# Designing a minibinder against a type II secretion system protein

The target is a type II secretion system protein from a Deltaproteobacteria bacterium.

Target sequence: MAILGLSAASVALTRNSKGADSTSAATALAQQKLEQLRSMPLNATQLDPGIYYDAGNKLKADGTSGGIFDRSWLVSLKDTPRPGLKTVTVTVAWTDSRSHSTQVASFVRCNAVPCQ

Starting binder: GEPVSEEEYRDILTDILKKGKTAIIRHDNKIKAIVARKGERYEIELRDENGKPVPIPSTKGSPFLIAILIVEILKEYPDFKNFKESDVIALNN

Here is the predicted structure of the unmutated complex.
Amino acid sequence: MAILGLSAASVALTRNSKGADSTSAATALAQQKLEQLRSMPLNATQLDPGIYYDAGNKLKADGTSGGIFDRSWLVSLKDTPRPGLKTVTVTVAWTDSRSHSTQVASFVRCNAVPCQ
Amino acid sequence: GEPVSEEEYRDILTDILKKGKTAIIRHDNKIKAIVARKGERYEIELRDENGKPVPIPSTKGSPFLIAILIVEILKEYPDFKNFKESDVIALNN
């Protein structure tokens, strides 16, 4: 069954997952913010080109304040990948013995073509 | 100098910002970004591909996080692959 061949690759990924490790938490935090941004109106100021720092930083794994994670996002300065779209990149950073980060990106539409 | 990798660029910027210095990123005599620490916040001046200033509200962040974000912006420039270590200027505040 082709599903089991694909599932063998999927099972390997599942078996390599770690429960509450910091990388998994950081990725979840980044995805959480991206979903929030994608749910906003197209003209939300949080989607204007620029750099944004989460007001609740530093975050716990669940997104509430009082943790170790810094979350911010970048809305691309120019339309990318094409006119009428912006790339939103959410970055989560934390430090233990070394500095770490993870990023999640997606596209959002503007209410004009080109944006701004 | 030689072009530097995206990771090396982050490290250079992180070091400058950790030391409380202002980082100026310039290529071909055109300013691309200025990053200055002002208290607990960073003031960031960006220039778009046409040299026009892009206003950025001041922001908090660690030196490492700010360096990551600046490199992500610099990657939007077509000539980023040609940026060199010497294109980053560190100034005392």

Every structure and binding outcome here is a computed prediction, with no measurement behind it.

## Round 1: Valine in place of Leu46, lysine in place of Glu76

Problem: The binder's strand residue Leu46 grazes target Leu77. Its helix residue Glu76 rests against target Ser76 and Leu77 and hydrogen-bonds to the backbone of Leu77 and Lys78. How do these changes look for binding?

Solution: Poor; predicted binding deteriorates, so the starting binder remains the working design. Neither new residue holds a steady contact, and the binder shifts. Lysine probably cannot replace glutamate as a hydrogen-bond acceptor, though valine may share the blame.

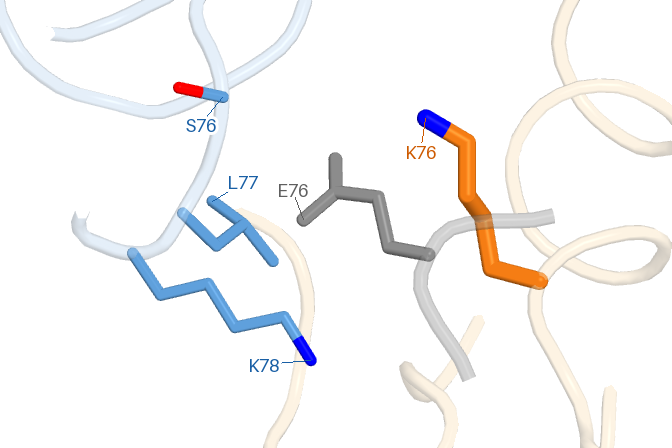
Lysine (orange) in place of Glu76 (gray), with target Ser76, Leu77 and Lys78 (blue). Only one of the repeated predictions is pictured each time, with dashes for its possible hydrogen bonds; a bond that most other predictions lack is treated as absent in the text.

## Round 2: Phenylalanine in place of Leu69, serine in place of Glu72

Problem: On the binder's second helix, Leu69 meets target Ile51 and Glu72 meets target Gln103. Are these changes likely to make the binder stickier?

Solution: No, likely far less sticky. Phenylalanine reaches target Ile51, Ser72, Trp73 and Leu74, while serine hardly reaches Gln103. The ring may crowd the site, or serine may be too short.

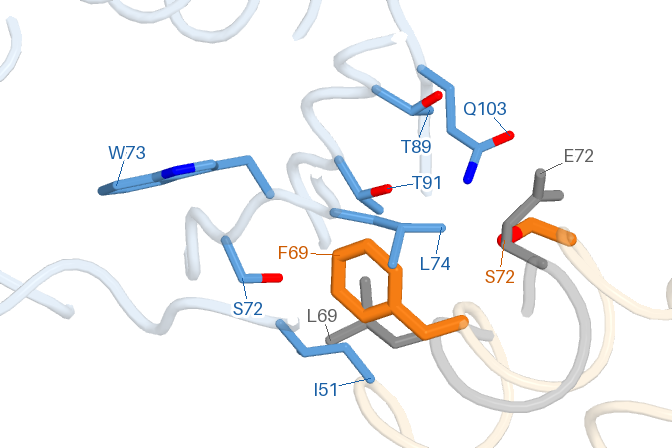
Phenylalanine in place of Leu69 and serine in place of Glu72, with target Ile51, Trp73, Leu74 and Gln103.

## Round 3: Asparagine in place of Phe64

Problem: Phe64, on the same binder helix, lies across target Ala93, Ser99, His100 and Ser101. True or false: asparagine here changes binding very little.

Solution: False; predicted binding deteriorates sharply. Asparagine keeps only target Ser99, suggesting that a small polar group cannot cover this patch as a broad ring does.

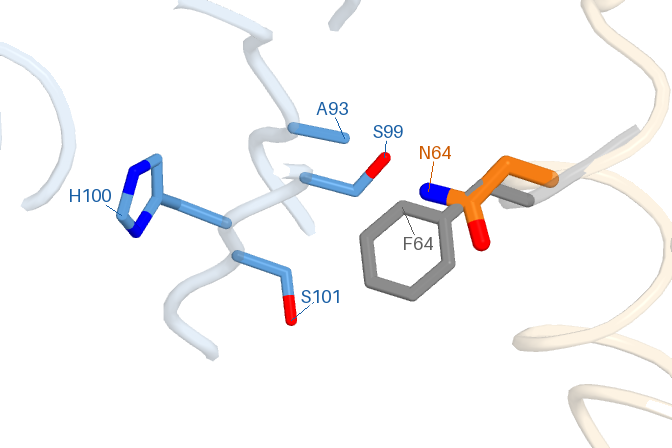
Asparagine in place of Phe64, with target Ala93, Ser99, His100 and Ser101.

## Round 4: Tryptophan in place of Val54, methionine in place of Gly61

Problem: These binder loop residues brush target Leu77 and Tyr53, respectively. How would enlarging both change engagement with the target?

Solution: It weakens predicted engagement. Tryptophan settles against target Pro49 and Leu77, and methionine against Tyr53, but binder Lys60 and Leu65 lose that tyrosine. The added bulk may displace useful packing.

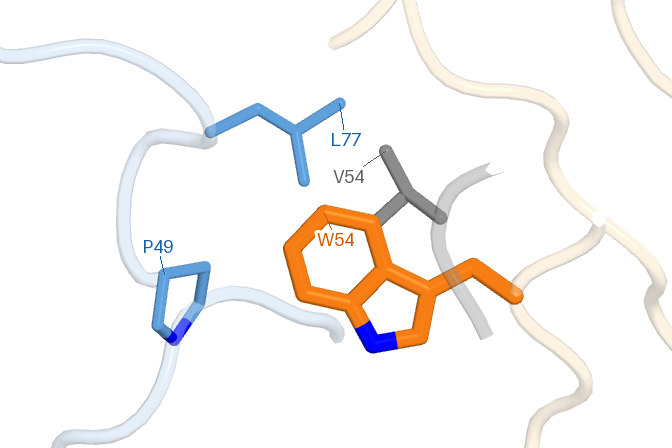
Tryptophan in place of Val54, with target Pro49 and Leu77.

## Round 5: Lysine in place of Leu69, valine in place of Glu72

Problem: Binder Leu69 and Glu72 still meet target Ile51 and Gln103, respectively. Is this variant a poorer binder than the working design?

Solution: Yes, a far poorer one by prediction. No reliable bound arrangement emerges, so contacts offer no explanation. Burying a charge beside the target's nonpolar Ile51 is one plausible cost.

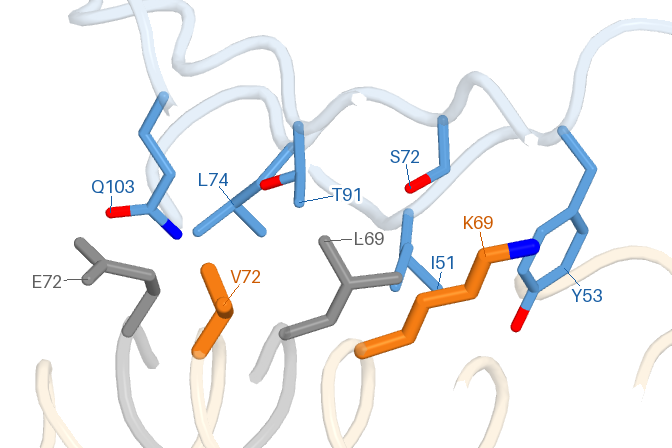
Lysine in place of Leu69 and valine in place of Glu72, with target Ile51, Leu74 and Gln103.

## Round 6: Asparagine in place of Glu49

Problem: The binder's loop residue Glu49 forms a salt bridge with target Lys78. How does asparagine look for binding?

Solution: Poor; computed binding deteriorates. The shorter, neutral side chain finds no lasting partner, which suggests that the charge pair contributes.

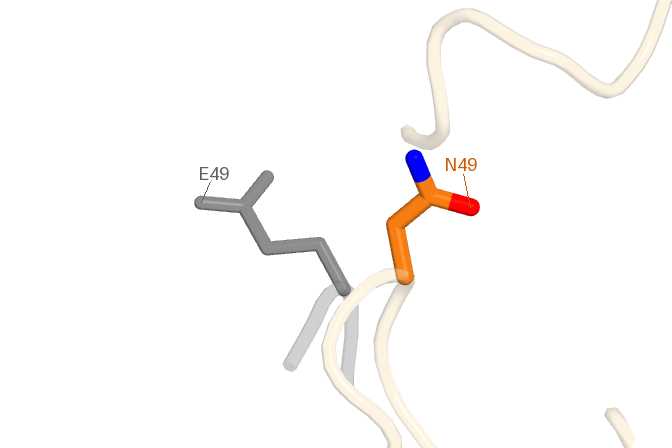
Asparagine in place of Glu49, with the old binder laid onto the new pose and no target residue near enough to draw.

## Round 7: Proline in place of Ser58, valine in place of Thr59

Problem: In the binder's loop, Ser58 has no stable contact and Thr59 leans on target Ile51. Is this pair of changes likely to make the binder stickier?

Solution: Yes, likely stickier, and both enter the working design. Valine contacts target Ile51 and Tyr53, while proline skims Tyr53. Trading a hydroxyl for a methyl may suit this nonpolar patch, and proline may stiffen the loop, but their effects cannot be separated.

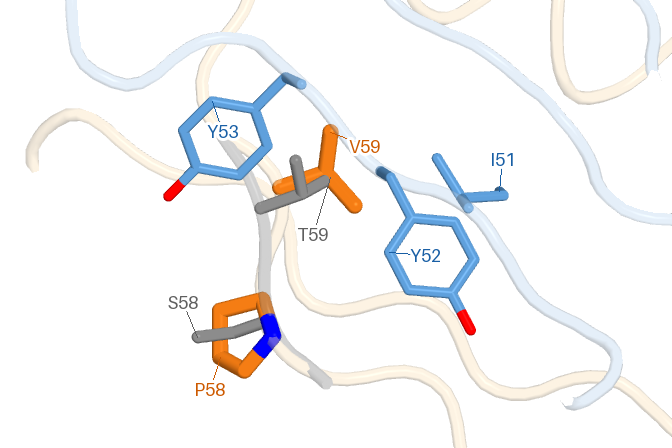
Proline in place of Ser58 and valine in place of Thr59, with target Ile51, Tyr52 and Tyr53.

## Round 8: Methionine in place of Phe64, phenylalanine in place of Glu72

Problem: Binder Phe64 covers the patch around target His100, and binder Glu72 now hydrogen-bonds to target Gln103. True or false: these changes affect binding very little.

Solution: False; predicted binding deteriorates greatly. The binder cannot be placed with confidence, so losing the ring's packing or the hydrogen bond is only a possible cause.

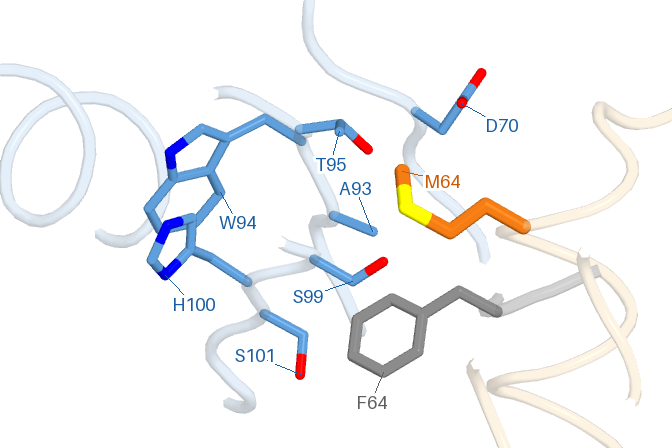
Methionine in place of Phe64, with target Ala93, Ser99, His100 and Ser101.

## Round 9: Valine in place of Ile73

Problem: The binder's helix residue Ile73 touches target Ile51 and Leu74. How would trimming it to valine change engagement?

Solution: It strengthens predicted engagement, and valine joins the working design. It keeps only target Leu74, and binder Ile56 also loses target Ile51. The contacts do not explain the gain, though relief of crowding is conceivable.

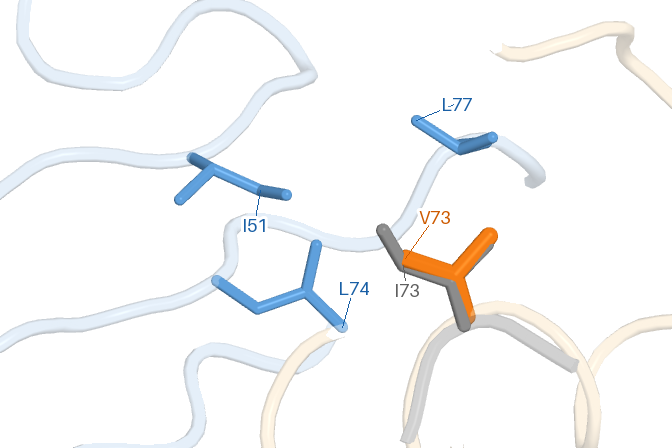
Valine in place of Ile73, with target Ile51, Leu74 and Leu77.

## Round 10: Serine in place of Leu65

Problem: The binder's helix residue Leu65 sits against target Asp70, Ser72, Thr91 and Ala93. Is the serine variant a poorer binder?

Solution: Yes, it is predicted to be far poorer. Serine merely grazes target Asp70 and Ala93, probably leaving a gap where leucine fills the space above the strands.

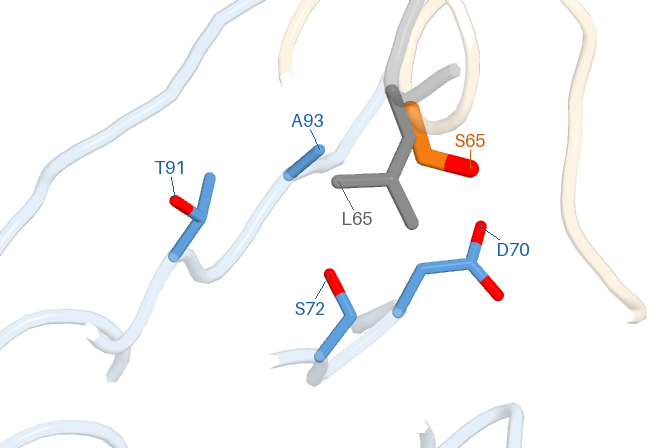
Serine in place of Leu65, with target Asp70, Ser72, Thr91 and Ala93.

## Round 11: Methionine in place of Ile68, glutamine in place of Glu72

Problem: On the binder's helix, Ile68 meets target Thr91, while Glu72 now only brushes target Leu74, Thr89 and Gln103. How does this pair look for binding?

Solution: Very poor; computed binding falls steeply. Yet methionine adds target Gln103, and glutamine hydrogen-bonds to that residue while pressing against target Leu74 and Thr89. These richer contacts leave the loss unexplained.

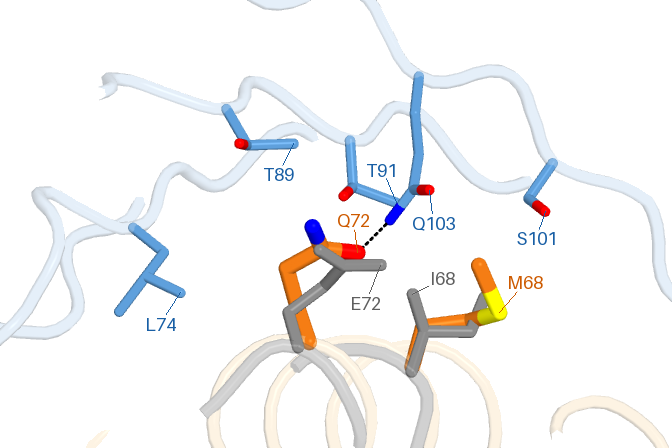
Methionine in place of Ile68 and glutamine in place of Glu72, with target Leu74, Thr89, Thr91 and Gln103.

## Round 12: Leucine in place of Val59

Problem: The binder's loop residue Val59 spans target Ile51 and Tyr53. Is leucine likely to make the binder stickier?

Solution: No, likely much less sticky. Leucine keeps only Tyr53, binder Val54 and Pro55 take up contact with target Ile51, and binder Glu76 loses its hydrogen bond to target Leu77. The longer side chain seems to disturb the fit well beyond its own site.

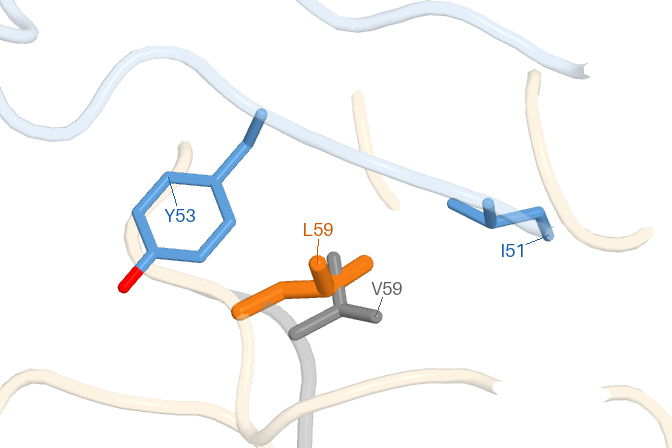
Leucine in place of Val59, with target Ile51 and Tyr53.

## Round 13: Methionine in place of Ile68

Problem: Binder Ile68 rests on target Thr91. True or false: methionine alone changes binding very little.

Solution: False; predicted binding deteriorates. Methionine reaches target Thr91 and Gln103, but its flexible chain may cost more to hold still. The larger loss in round 11 suggests that glutamine adds its own penalty there.

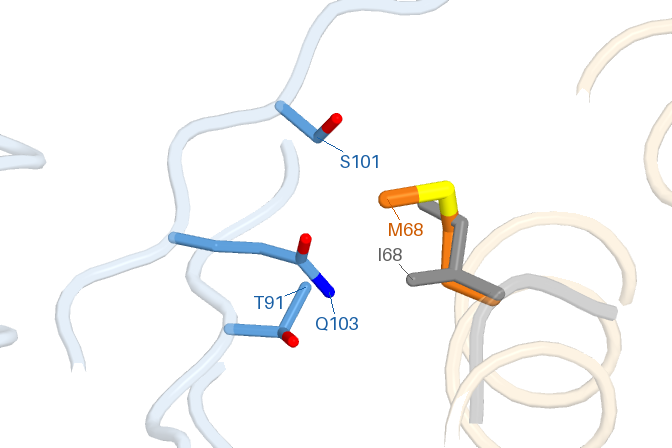
Methionine in place of Ile68, with target Thr91, Ser101 and Gln103.

## Round 14: Threonine in place of Glu76

Problem: Binder Glu76 lies against the target loop at Ser76 and Leu77, hydrogen-bonding to the backbone of Leu77 and Lys78. How would threonine change engagement?

Solution: It greatly weakens modelled engagement. Only a faint contact with target Lys78 remains; threonine is probably too short to reach those backbone groups.

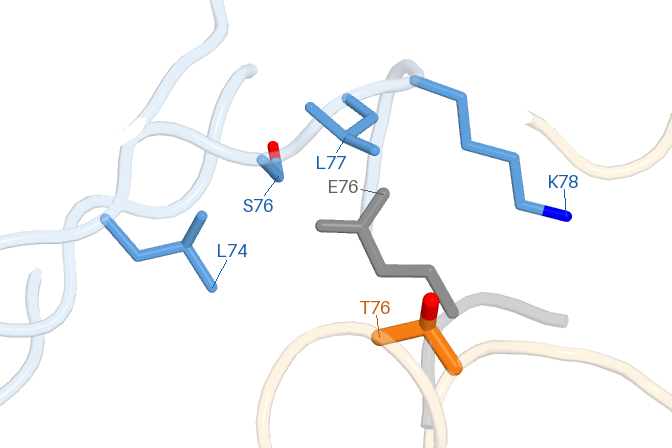
Threonine in place of Glu76, with target Leu74, Ser76, Leu77 and Lys78.

## Round 15: Leucine in place of Arg41, tyrosine in place of Ser62

Problem: The binder's strand residue Arg41 hydrogen-bonds to target Tyr53, and its loop residue Ser62 skims target Asp70. Is this variant a poorer binder?

Solution: Yes, far poorer in the prediction, with no dependable complex to inspect. The lost hydrogen bond or tyrosine's bulk could be responsible.

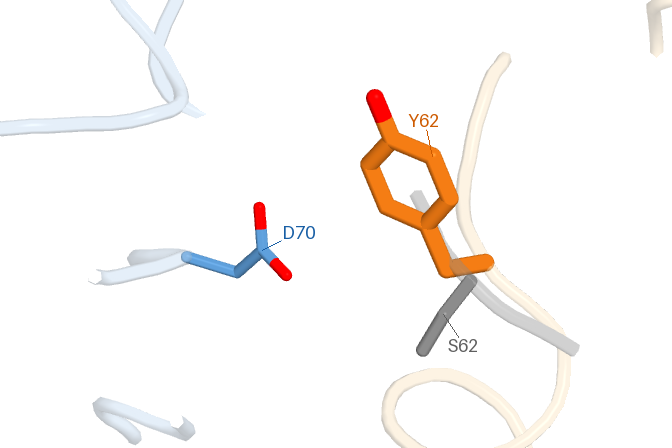
Tyrosine in place of Ser62, with target Asp70.

## Round 16: Histidine in place of Glu72

Problem: Binder Glu72 lightly touches target Leu74, Thr89 and Gln103. How does histidine look for binding?

Solution: Very poor; predicted binding deteriorates sharply. Histidine contacts and hydrogen-bonds to target Gln103, while binder Phe64 loses target Ser101. The new ring may unsettle the helix, though the contacts hardly explain so large a loss.

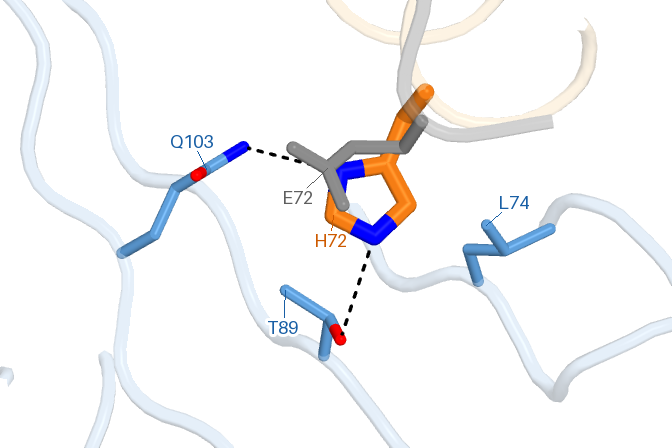
Histidine in place of Glu72, with target Leu74, Thr89 and Gln103.

## Round 17: Isoleucine in place of Leu46

Problem: The binder's strand residue Leu46 just reaches target Ile51 and Leu77. Is isoleucine likely to make the binder stickier?

Solution: No, likely about unchanged, and the working design keeps leucine. Isoleucine sits more firmly on target Leu77, but the two similarly sized nonpolar side chains appear interchangeable here.

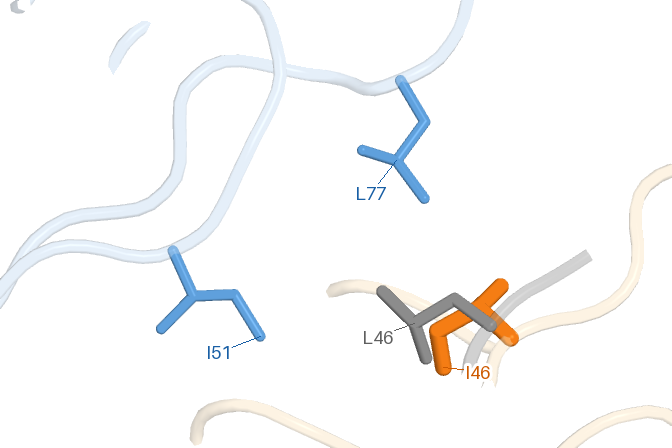
Isoleucine in place of Leu46, with target Ile51 and Leu77.

## Round 18: Arginine in place of Ile44

Problem: Ile44, on the same binder strand, grazes target Ile51. True or false: arginine here changes binding very little.

Solution: False; computed binding deteriorates severely, and no trustworthy placement emerges. A long, charged side chain may disrupt either the nonpolar interface or the binder's own packing.

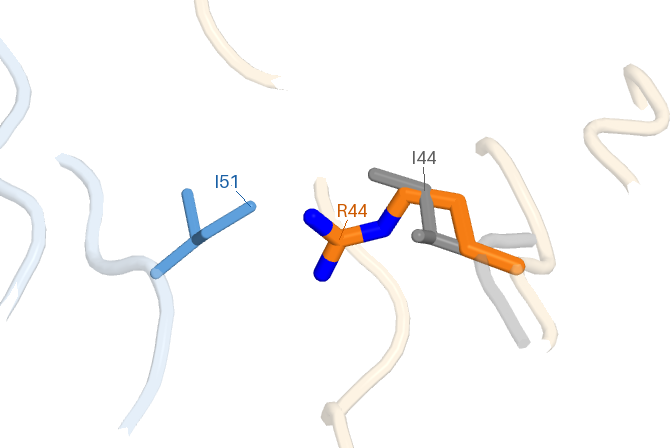
Arginine in place of Ile44, with target Ile51.

## Round 19: Glutamine in place of Ile56

Problem: The binder's loop residue Ile56 lies against target Gly50. How would glutamine change engagement?

Solution: It strengthens predicted engagement and enters the working design. Glutamine rests on target Ile51 and hydrogen-bonds to its backbone, which isoleucine's side chain cannot do. Binder Leu46, Leu69 and Glu76 gain packing with target Ile51, Trp73 and Lys78, respectively, suggesting a closer fit overall.

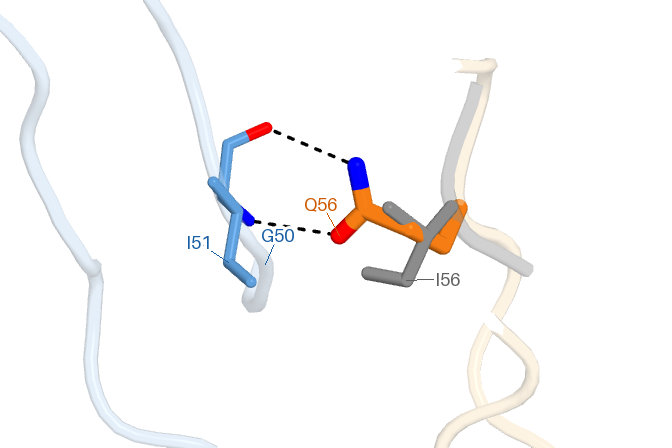
Glutamine in place of Ile56, with target Gly50 and Ile51.

## The final design

The best design overall comes from round 19: GEPVSEEEYRDILTDILKKGKTAIIRHDNKIKAIVARKGERYEIELRDENGKPVPQPPVKGSPFLIAILIVEVLKEYPDFKNFKESDVIALNN

It carries glutamine in place of Ile56, proline in place of Ser58, valine in place of Thr59 and valine in place of Ile73. It is predicted to bind far better than the starting binder, through a confidently modelled interface.

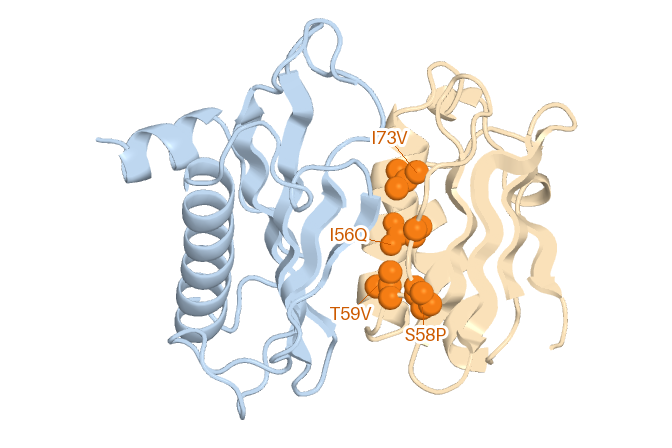
The final complex, with the target pale blue, the binder pale orange and the side chains that differ from the start as orange spheres.

## What this target wants

The predictions favor a binder helix that lays closely fitted nonpolar side chains across the target's strands. Aromatic Phe64 covers the patch around target His100, Leu65 and Ile68 meet target Thr91, Leu69 meets target Ile51, and the smaller Val73 meets target Leu74. In the binder's loop, compact Val59, introduced together with Pro58, spans target Ile51 and Tyr53.

They also favor polar side chains long enough to reach specific partners. Binder Gln56 and Glu76 hydrogen-bond to the target's backbone, and binder Glu49 pairs with target Lys78. Binder Glu72 is best retained: every variant replacing it fares far worse, although only histidine is tested alone.

The predictions argue against small polar residues at binder positions 64, 65 and 76, a positive charge beside target Ile51, and longer side chains at binder positions 59 and 68. Extra contacts alone are a poor guide, since several variants gain them and are still predicted to bind less well.